# Fitting a nanobody to the RGS domain of grk7a

How do you grip a surface where oily side chains sit right beside charged ones? A binder has to cover the hydrophobic patches while leaving each charge either water or a partner. That is the problem posed by this largely helical site on the RGS domain of zebrafish rhodopsin kinase grk7a. Every structure and every change in binding here is computed, and none has been checked by experiment.

Here is the target: FESLCEKQPIGKKLFRQYLSQGGPECTTAAEFLDDLNEWELSESAARDKARTNIINKFCKEGSKSSLTFLTGDVATKCKAVSDKDFEEVMGQVKTATKEFLKGKPFTEYQASPFFDKFL

And here is the starting nanobody: QVQLVETGGGLVQPGGSLRLSCTASGFTSDDGLMYWVRQAPGKGLEWLSEIIIDFDLTSYADSVKGRFTISRDNAKNTLYLQMNSLQPDDTAVYFCAKTGRLRLLGPDLPEYWGQGTQVTVSS

Structure prediction before any mutation:
């Protein structure tokens, strides 16, 4: 089908706008989920590079995009993640990240003018 | 093989209701966005409704808000569009569409489309 769409649904655009207003934690959570999805689609050397980039960007101590919303055992596993256990640990981190976004940021989004499309 | 198949179209009188179904097969993960889109005779594509699968977050175009409801049955990999209060200008071919994967911060472009199902609203 062609790119002749007259009007696009705006739900994800509004949700993305709301995430950017939720501060660094929300933005970092969204970046992590997107980067992890890219790793899941990658193969061979690109997959190895994406794994290394995720570890350096989100997991290492002092990283600029630390997943500060992680707590407990998952936070410990993320910080200590290695190439060997990456897939297992990222499964747990992915779940925790989605749960974070579904918590207060999502509840505040649902109560916000961005969610109500009668405006 | 990734496939989207729409069913449930047909002829209905003004004020009537229809429920469209879109069965998805061949997808390994239930992520991304799914859409309902329609094309009226001689018109361009009109985006009607969207669901962000991971968050069960729905949205609607103003033209159908309050009348149409998008929903999904994850167990059956089936997307629904419940259409109420149908009027003659709802006459169109209705398509289901899906992205390949979720990109929360990136652009969304549907990669997969169904063949469409005809909905005709006429006296």
């Amino acid at each position: 089908f062609e790119s002749l769409c007259e009007k696009q649904p705006i739900g994800k655009k509004l949700f993305r706008q709301y995430l950017s207003q939720g501060g660094p934690e929300c933005t970092t959570a969204a970046e992590f989920l997107d980067d992890l999805n890219e790793w899941e689609l990658s193969e061979s050397a690109a997959r190895d590079k994406a794994r290394t980039n995720i570890i350096n960007k989100f997991c290492k101590e002092g990283s600029k995009s630390s997943l500060t919303f992680l707590t407990g055992d998952v936070a410990t596993k993320c910080k200590a993640v290695s190439d060997k256990d990456f897939e297992e640990v990222m499964g747990q981190v992915k779940t925790a990240t989605k749960e974070f976004l579904k918590g207060k940021p999502f509840t505040e989004y649902q109560a916000s003018p961005f969610f109500d499309k009668f405006l | 093989q990734v496939q989207l198949v729409e069913t449930g179209g047909g002829l209905v009188q003004p004020g009537g209701s229809l429920r469209l179904s879109c069965t998805a097969s061949g997808f390994t993960s239930d992520d991304g966005l799914m859409y309902w889109v329609r094309q009226a005779p001689g018109k361009g594509l009109e985006w009607l409704s969207e669901i962000i699968i991971d968050f069960d977050l729905t949205s609607y175009a103003d033209s159908v808000k309050g009348r149409f409801t998008i929903s999904r049955d994850n167990a059956k990999n089936t997307l629904y569009l419940q259409m109420n209060s149908l009027q003659p200008d709802d006459t169109a071919v209705y398509f289901c569409a899906k992205t390949g994967r979720l990109r929360l911060l990136g652009p969304d472009l549907p990669e997969y489309w169904g063949q469409g199902t005809q909905v005709t609203v006429s006296s």

Numbering runs sequentially along each chain, without an antibody scheme. Each round mutates the best binder so far, which we call the current lead.

## The CDR loops around target K12 and F15

Round 1 is L33->Q + D54->W + L104->Q, and with these mutations, predicted affinity stays about where it is. Originally, binder L33 rests on target K12, D54 forms a salt bridge with target K98, and L104 lies against target A30 and L33. The variant cannot be placed reliably, so contacts don't explain the tie. We keep the starting design.

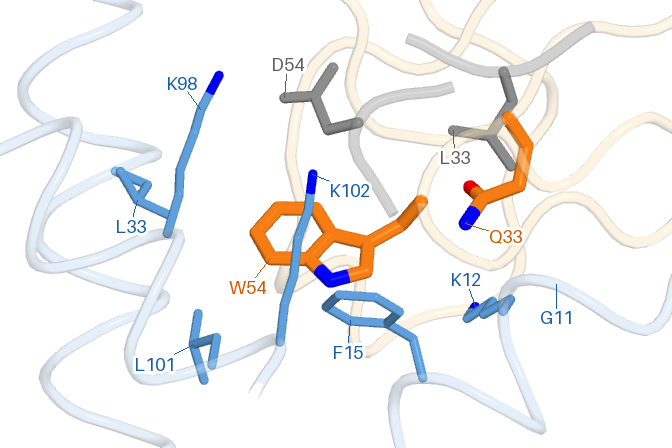
D54->W and L33->Q, with old side chains gray, new ones orange, and target residues, including K12, F15 and K98, blue. Each close-up shows one of several predicted models, with close polar atoms joined by dashes; only those that persist from model to model count as bonds in the text.

For round 2, D54->A + G106->S, the forecast is a probable decline from the current lead. Alanine cannot pair with target K98, and serine may restrict a glycine whose backbone hydrogen-bonds to target K12 and R16. Either could matter, but the new pose is uncertain.

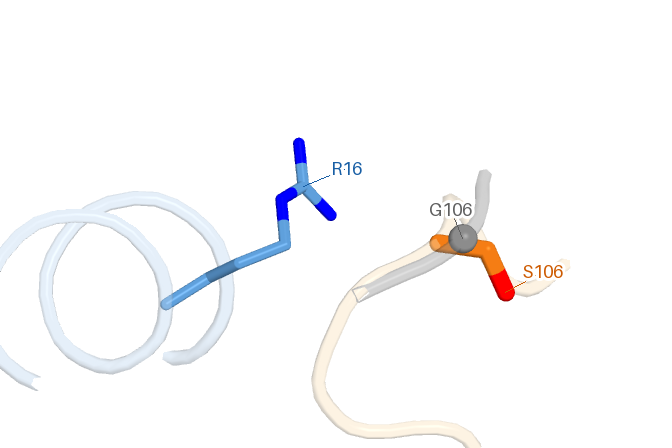
G106->S beside target R16.

In round 3, the L33->Y + F55->Y + L57->I variant loses predicted affinity. Binder F55 and L57 cover a hydrophobic patch that includes target F15, L101 and F106. An added hydroxyl or a shifted branch might fit poorly there, as might a ring beside target K12, though no dependable structure settles it.

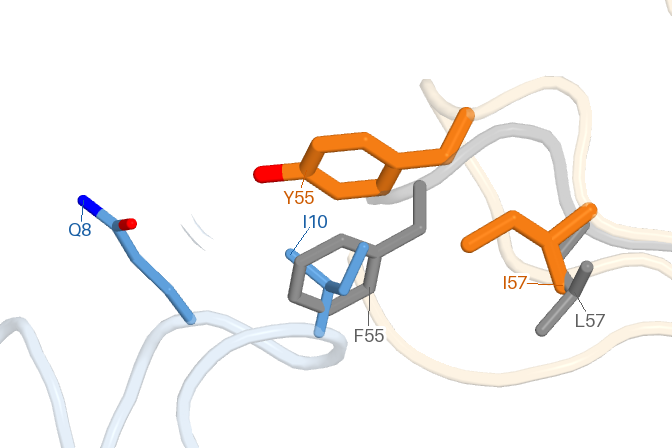
F55->Y and L57->I near target Q8 and I10, with the old binder laid onto the new pose.

If we make R101->S + L104->K + P107->G, round 4, the current lead is expected to remain the better binder. Serine cannot reproduce R101's salt bridge to target E40, lysine brings charge to a hydrophobic contact, and glycine loosens the loop. Without a clear pose, all three remain suspects.

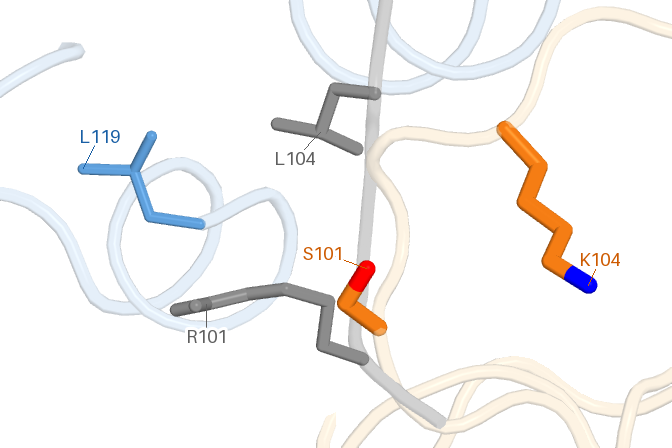
L104->K and R101->S with target L119, the old binder overlaid on the new pose.

With E50->F + R101->K + L102->H in round 5, affinity is predicted to fall. In the current lead, E50 hydrogen-bonds to the backbone of target K12, while R101 and the L102 backbone bond to target N37. Disturbing these links may be the cost, but the variant's placement is unresolved.

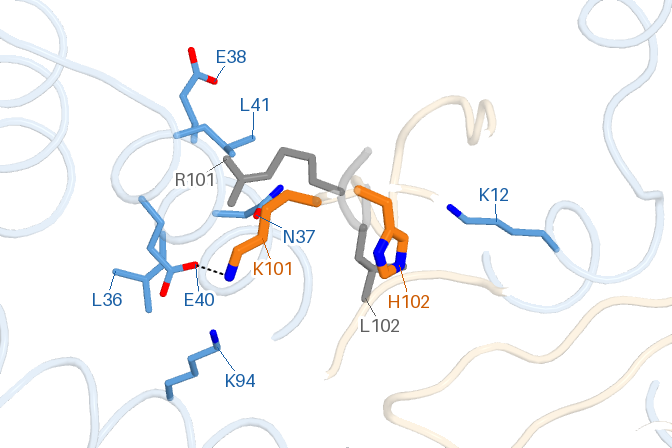
R101->K and L102->H near target N37, E40 and L41.

## CDR3 and the helix carrying target D34

Round 6 is R103->N alone, and the computed verdict is a decline. R103 bonds to target K12 through its backbone, which asparagine could also do. That contact doesn't explain the loss, and we have no trustworthy new pose.

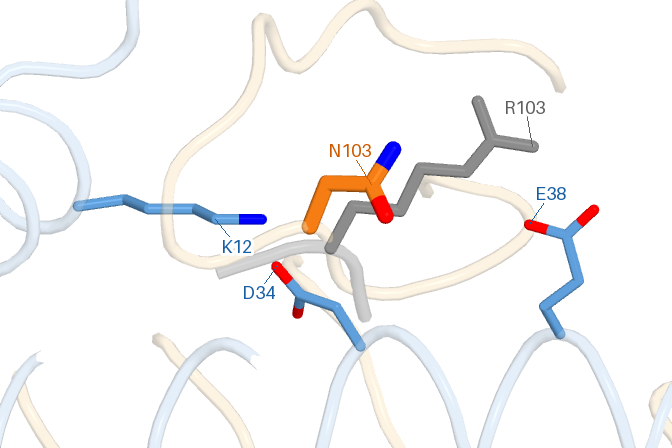
R103->N with target K12, D34 and E38.

In round 7, the L104->M + D108->N + L109->I variant gains predicted affinity. Methionine keeps leucine's contacts with target A30 and L33 and its backbone bond to target D34, and now packs against D34 too. N108 gives up the salt bridge to target K12, and I109 just grazes target C5. Meanwhile, binder F55 picks up target K98 and F106. Flexible methionine may follow the helix more closely, but the credit belongs to the set, and all three enter the current lead.

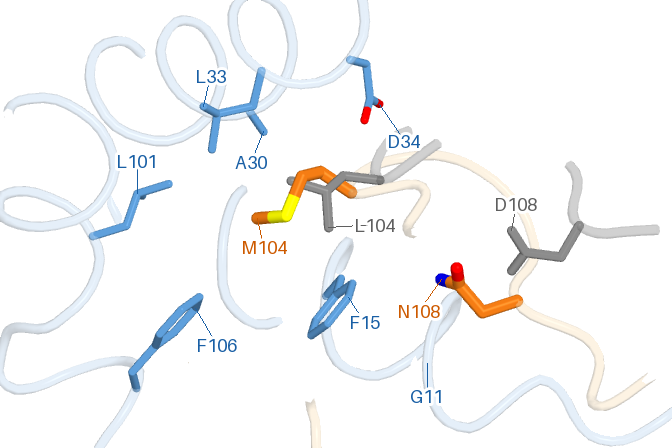
L104->M and D108->N, with target residues including A30, L33 and D34.

If R101->Y + R103->L goes ahead, as in round 8, the current lead is roughly matched in predicted binding. Tyrosine still lies against target N37 and L41 but loses arginine's salt bridge, which in this lead is to target E38. Leucine settles against target D34 as the pose shifts. Perhaps packing offsets the lost charge pair. Neither mutation is kept.

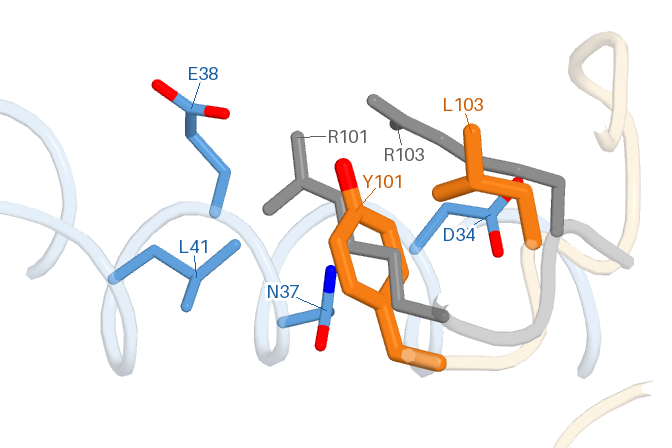
R101->Y and R103->L along target D34, N37, E38 and L41.

With P110->Y in round 9, affinity is expected to decrease. Proline only brushes target C5, and tyrosine finds no lasting partner. The binder moves, with F55 leaving target K98 and F106, and R101 leaving target L41. Proline's rigid ring may therefore help by shaping CDR3.

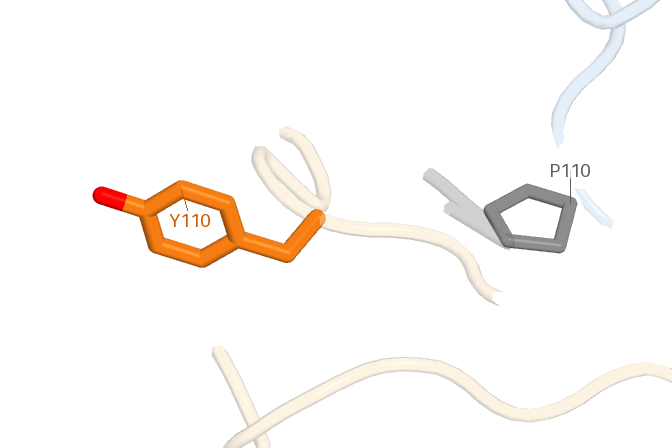
P110->Y, with the old binder laid onto the new pose and no target residue near enough to draw.

For round 10, D31->E + G100->L + M104->L, the prediction is no real departure from the current lead. The longer E31 reaches target K94 and K98, though it also approaches the like charge of target E40. L100 has no steady contact, and L104 sits against target L19, A30 and L33. In the shifted pose, binder F55 loses target K98 and F106, so gains and losses may cancel. The lead stands.

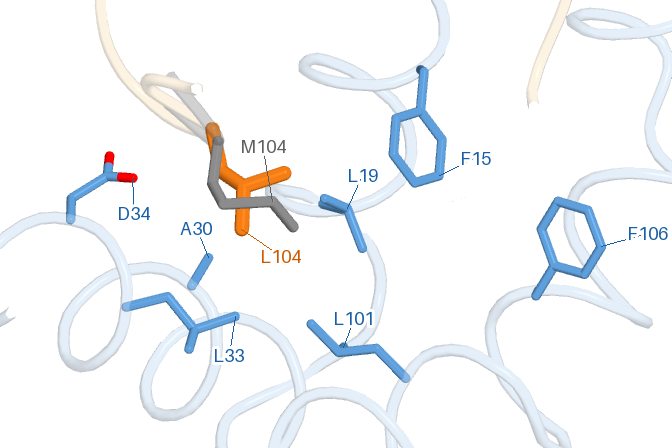
M104->L among target L19, A30, L33 and D34.

In round 11, the T58->V + M104->R + P110->Y variant suffers a large loss of predicted affinity. T58 has no regular contact to lose, but arginine puts a charge where methionine meets target A30 and L33. That plausibly compounds the harm of P110->Y, although no reliable pose confirms it.

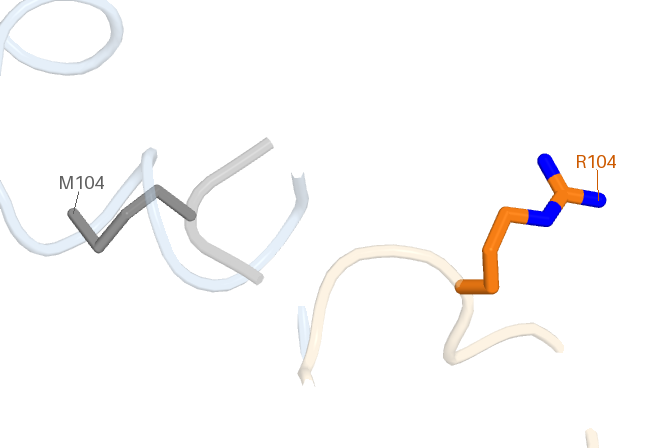
M104->R, with the old binder superimposed on the new pose and no target residue within drawing range.

If we make D54->A + M104->L, round 12, the current lead is predicted to bind better than the variant. The new geometry is uncertain. Since leucine at 104 is tolerated in round 10, suspicion falls on the lost salt bridge between binder D54 and target K98, though that change is not isolated.

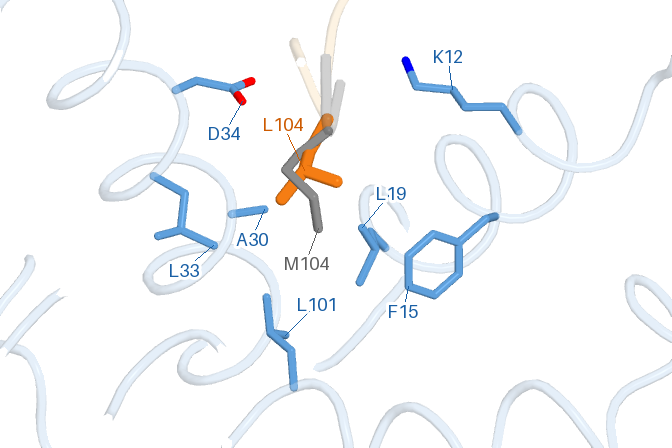
M104->L near target F15, A30, L33 and D34.

## CDR1, CDR2 and the target's C-terminal stretch

With D31->E + E50->F in round 13, affinity is predicted to increase. D31 hardly reaches target N37, whereas E31 forms salt bridges with target K94 and K98. E50 only skims target I10, whereas F50 meets target F115, F118 and L119 in a shifted pose. So we have an acid facing lysines and a ring facing hydrophobic residues. Each has appeared in a set that brought no gain, suggesting that context matters. Both are carried forward.

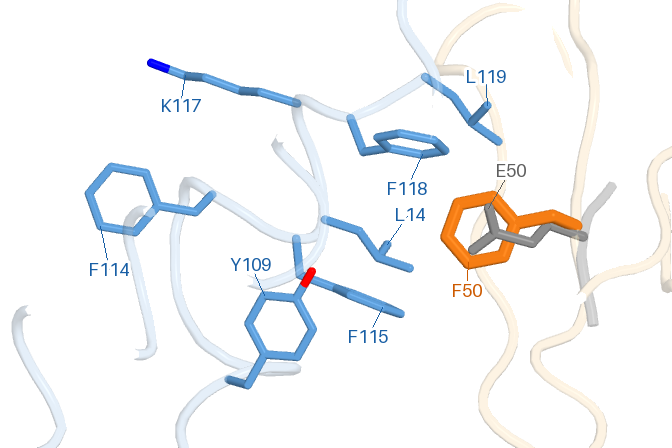
E50->F beside target F115, F118 and L119.

For round 14, F55->Y + T58->F, the computed assessment is little change. Tyrosine retains target K98, K102 and F106 but loses L101, while position 58 stays at the fringe near target F115. An aromatic ring at 55 seems to preserve most of the fit. We keep the current lead.

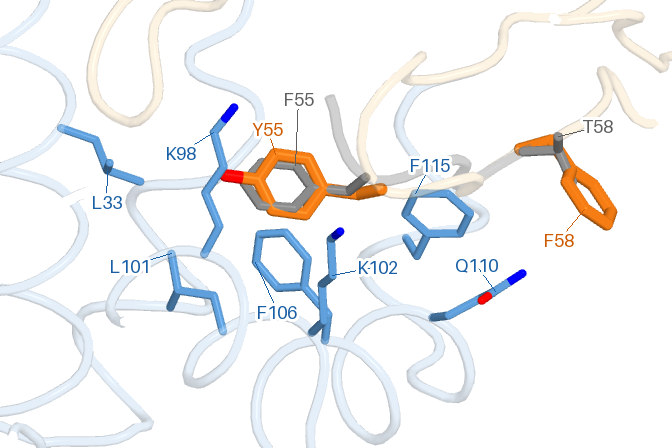
F55->Y and T58->F with target K98, K102, F106 and F115.

In round 15, the L33->I + I53->L variant gains modelled affinity. Binder I33 scarcely meets target L14, and position 53 has no steady contact before or after. Elsewhere, the L105 backbone gains a hydrogen bond to target R16, while other contacts, including K65's salt bridge to target D116, disappear. The contacts offer no clear explanation. Both mutations join the lead.

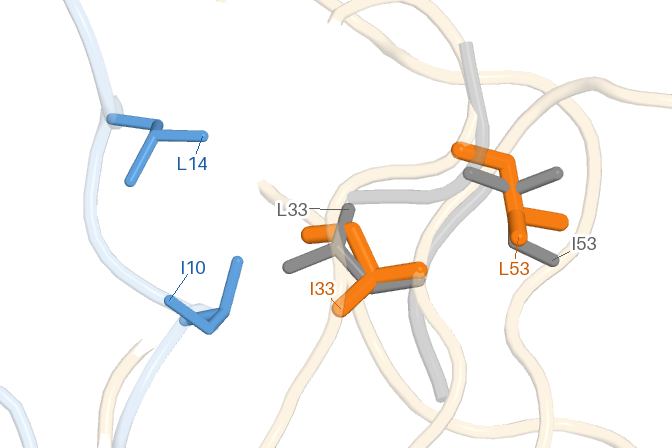
L33->I and I53->L with target I10 and L14.

## The surfaces at target L41 and F118

If G100->L goes ahead, as in round 16, the current lead is predicted to be outperformed. Glycine makes no steady contact, while leucine reaches target L41, probably burying hydrophobic surface. This mutation stands alone, so it earns the credit and is kept. It makes no such contact in round 10, so the benefit apparently depends on the surrounding design.

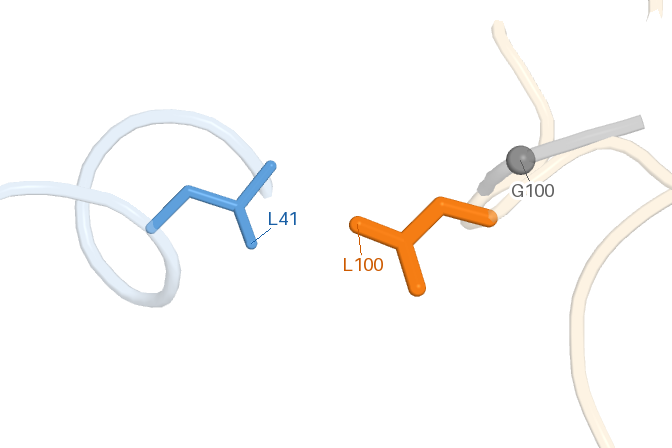
G100->L beside target L41.

With F50->V + L57->V in round 17, affinity is expected to drop. V50 keeps target L119 but loses F118. V57 trades target Q110 for F118, and neighbouring binder F55 comes away from target K98 and F106. Despite some new contacts, the smaller side chains seem to fill this region less well, and neither is kept.

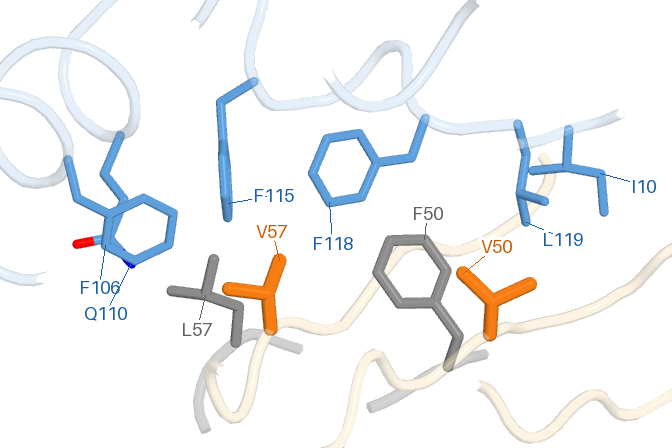
L57->V and F50->V near target F106, F115, F118 and L119.

## The whole interface

The best design is the lead from round 16, predicted to bind far better than the start, with moderate confidence in its modelled interface. It carries D31->E + L33->I + E50->F + I53->L + G100->L + L104->M + D108->N + L109->I.

Here is its sequence: QVQLVETGGGLVQPGGSLRLSCTASGFTSDEGIMYWVRQAPGKGLEWLSFIILDFDLTSYADSVKGRFTISRDNAKNTLYLQMNSLQPDDTAVYFCAKTLRLRMLGPNIPEYWGQGTQVTVSS

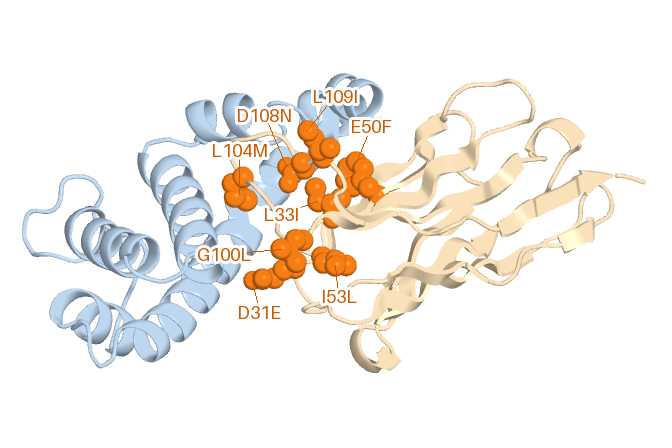
The final complex, with the target pale blue, the binder pale orange, and side chains that differ from the start as orange spheres.

So what does this target want? The predictions favor substantial hydrophobic side chains in CDR2: phenylalanine at 50 against target F118 and L119, an aromatic ring at 55 near target K102 and F106, and leucine at 57 against target F106 and F115. In CDR3, they favor leucine at 100 on target L41, and methionine or leucine at 104 on target A30 and L33, with the loop's backbone bonding to target D34 and N37.

Alongside that packing, they favor acids at binder 31 and 54 facing the target's K94 and K98 patch, and a large side chain such as arginine at 101 across target N37 and L41. They argue against asparagine at 103 and tyrosine at 110, each tested alone. Less directly, because these mutations come in groups, they advise against positive charge at 104, alanine at 54, and shrinking 50 and 57 together.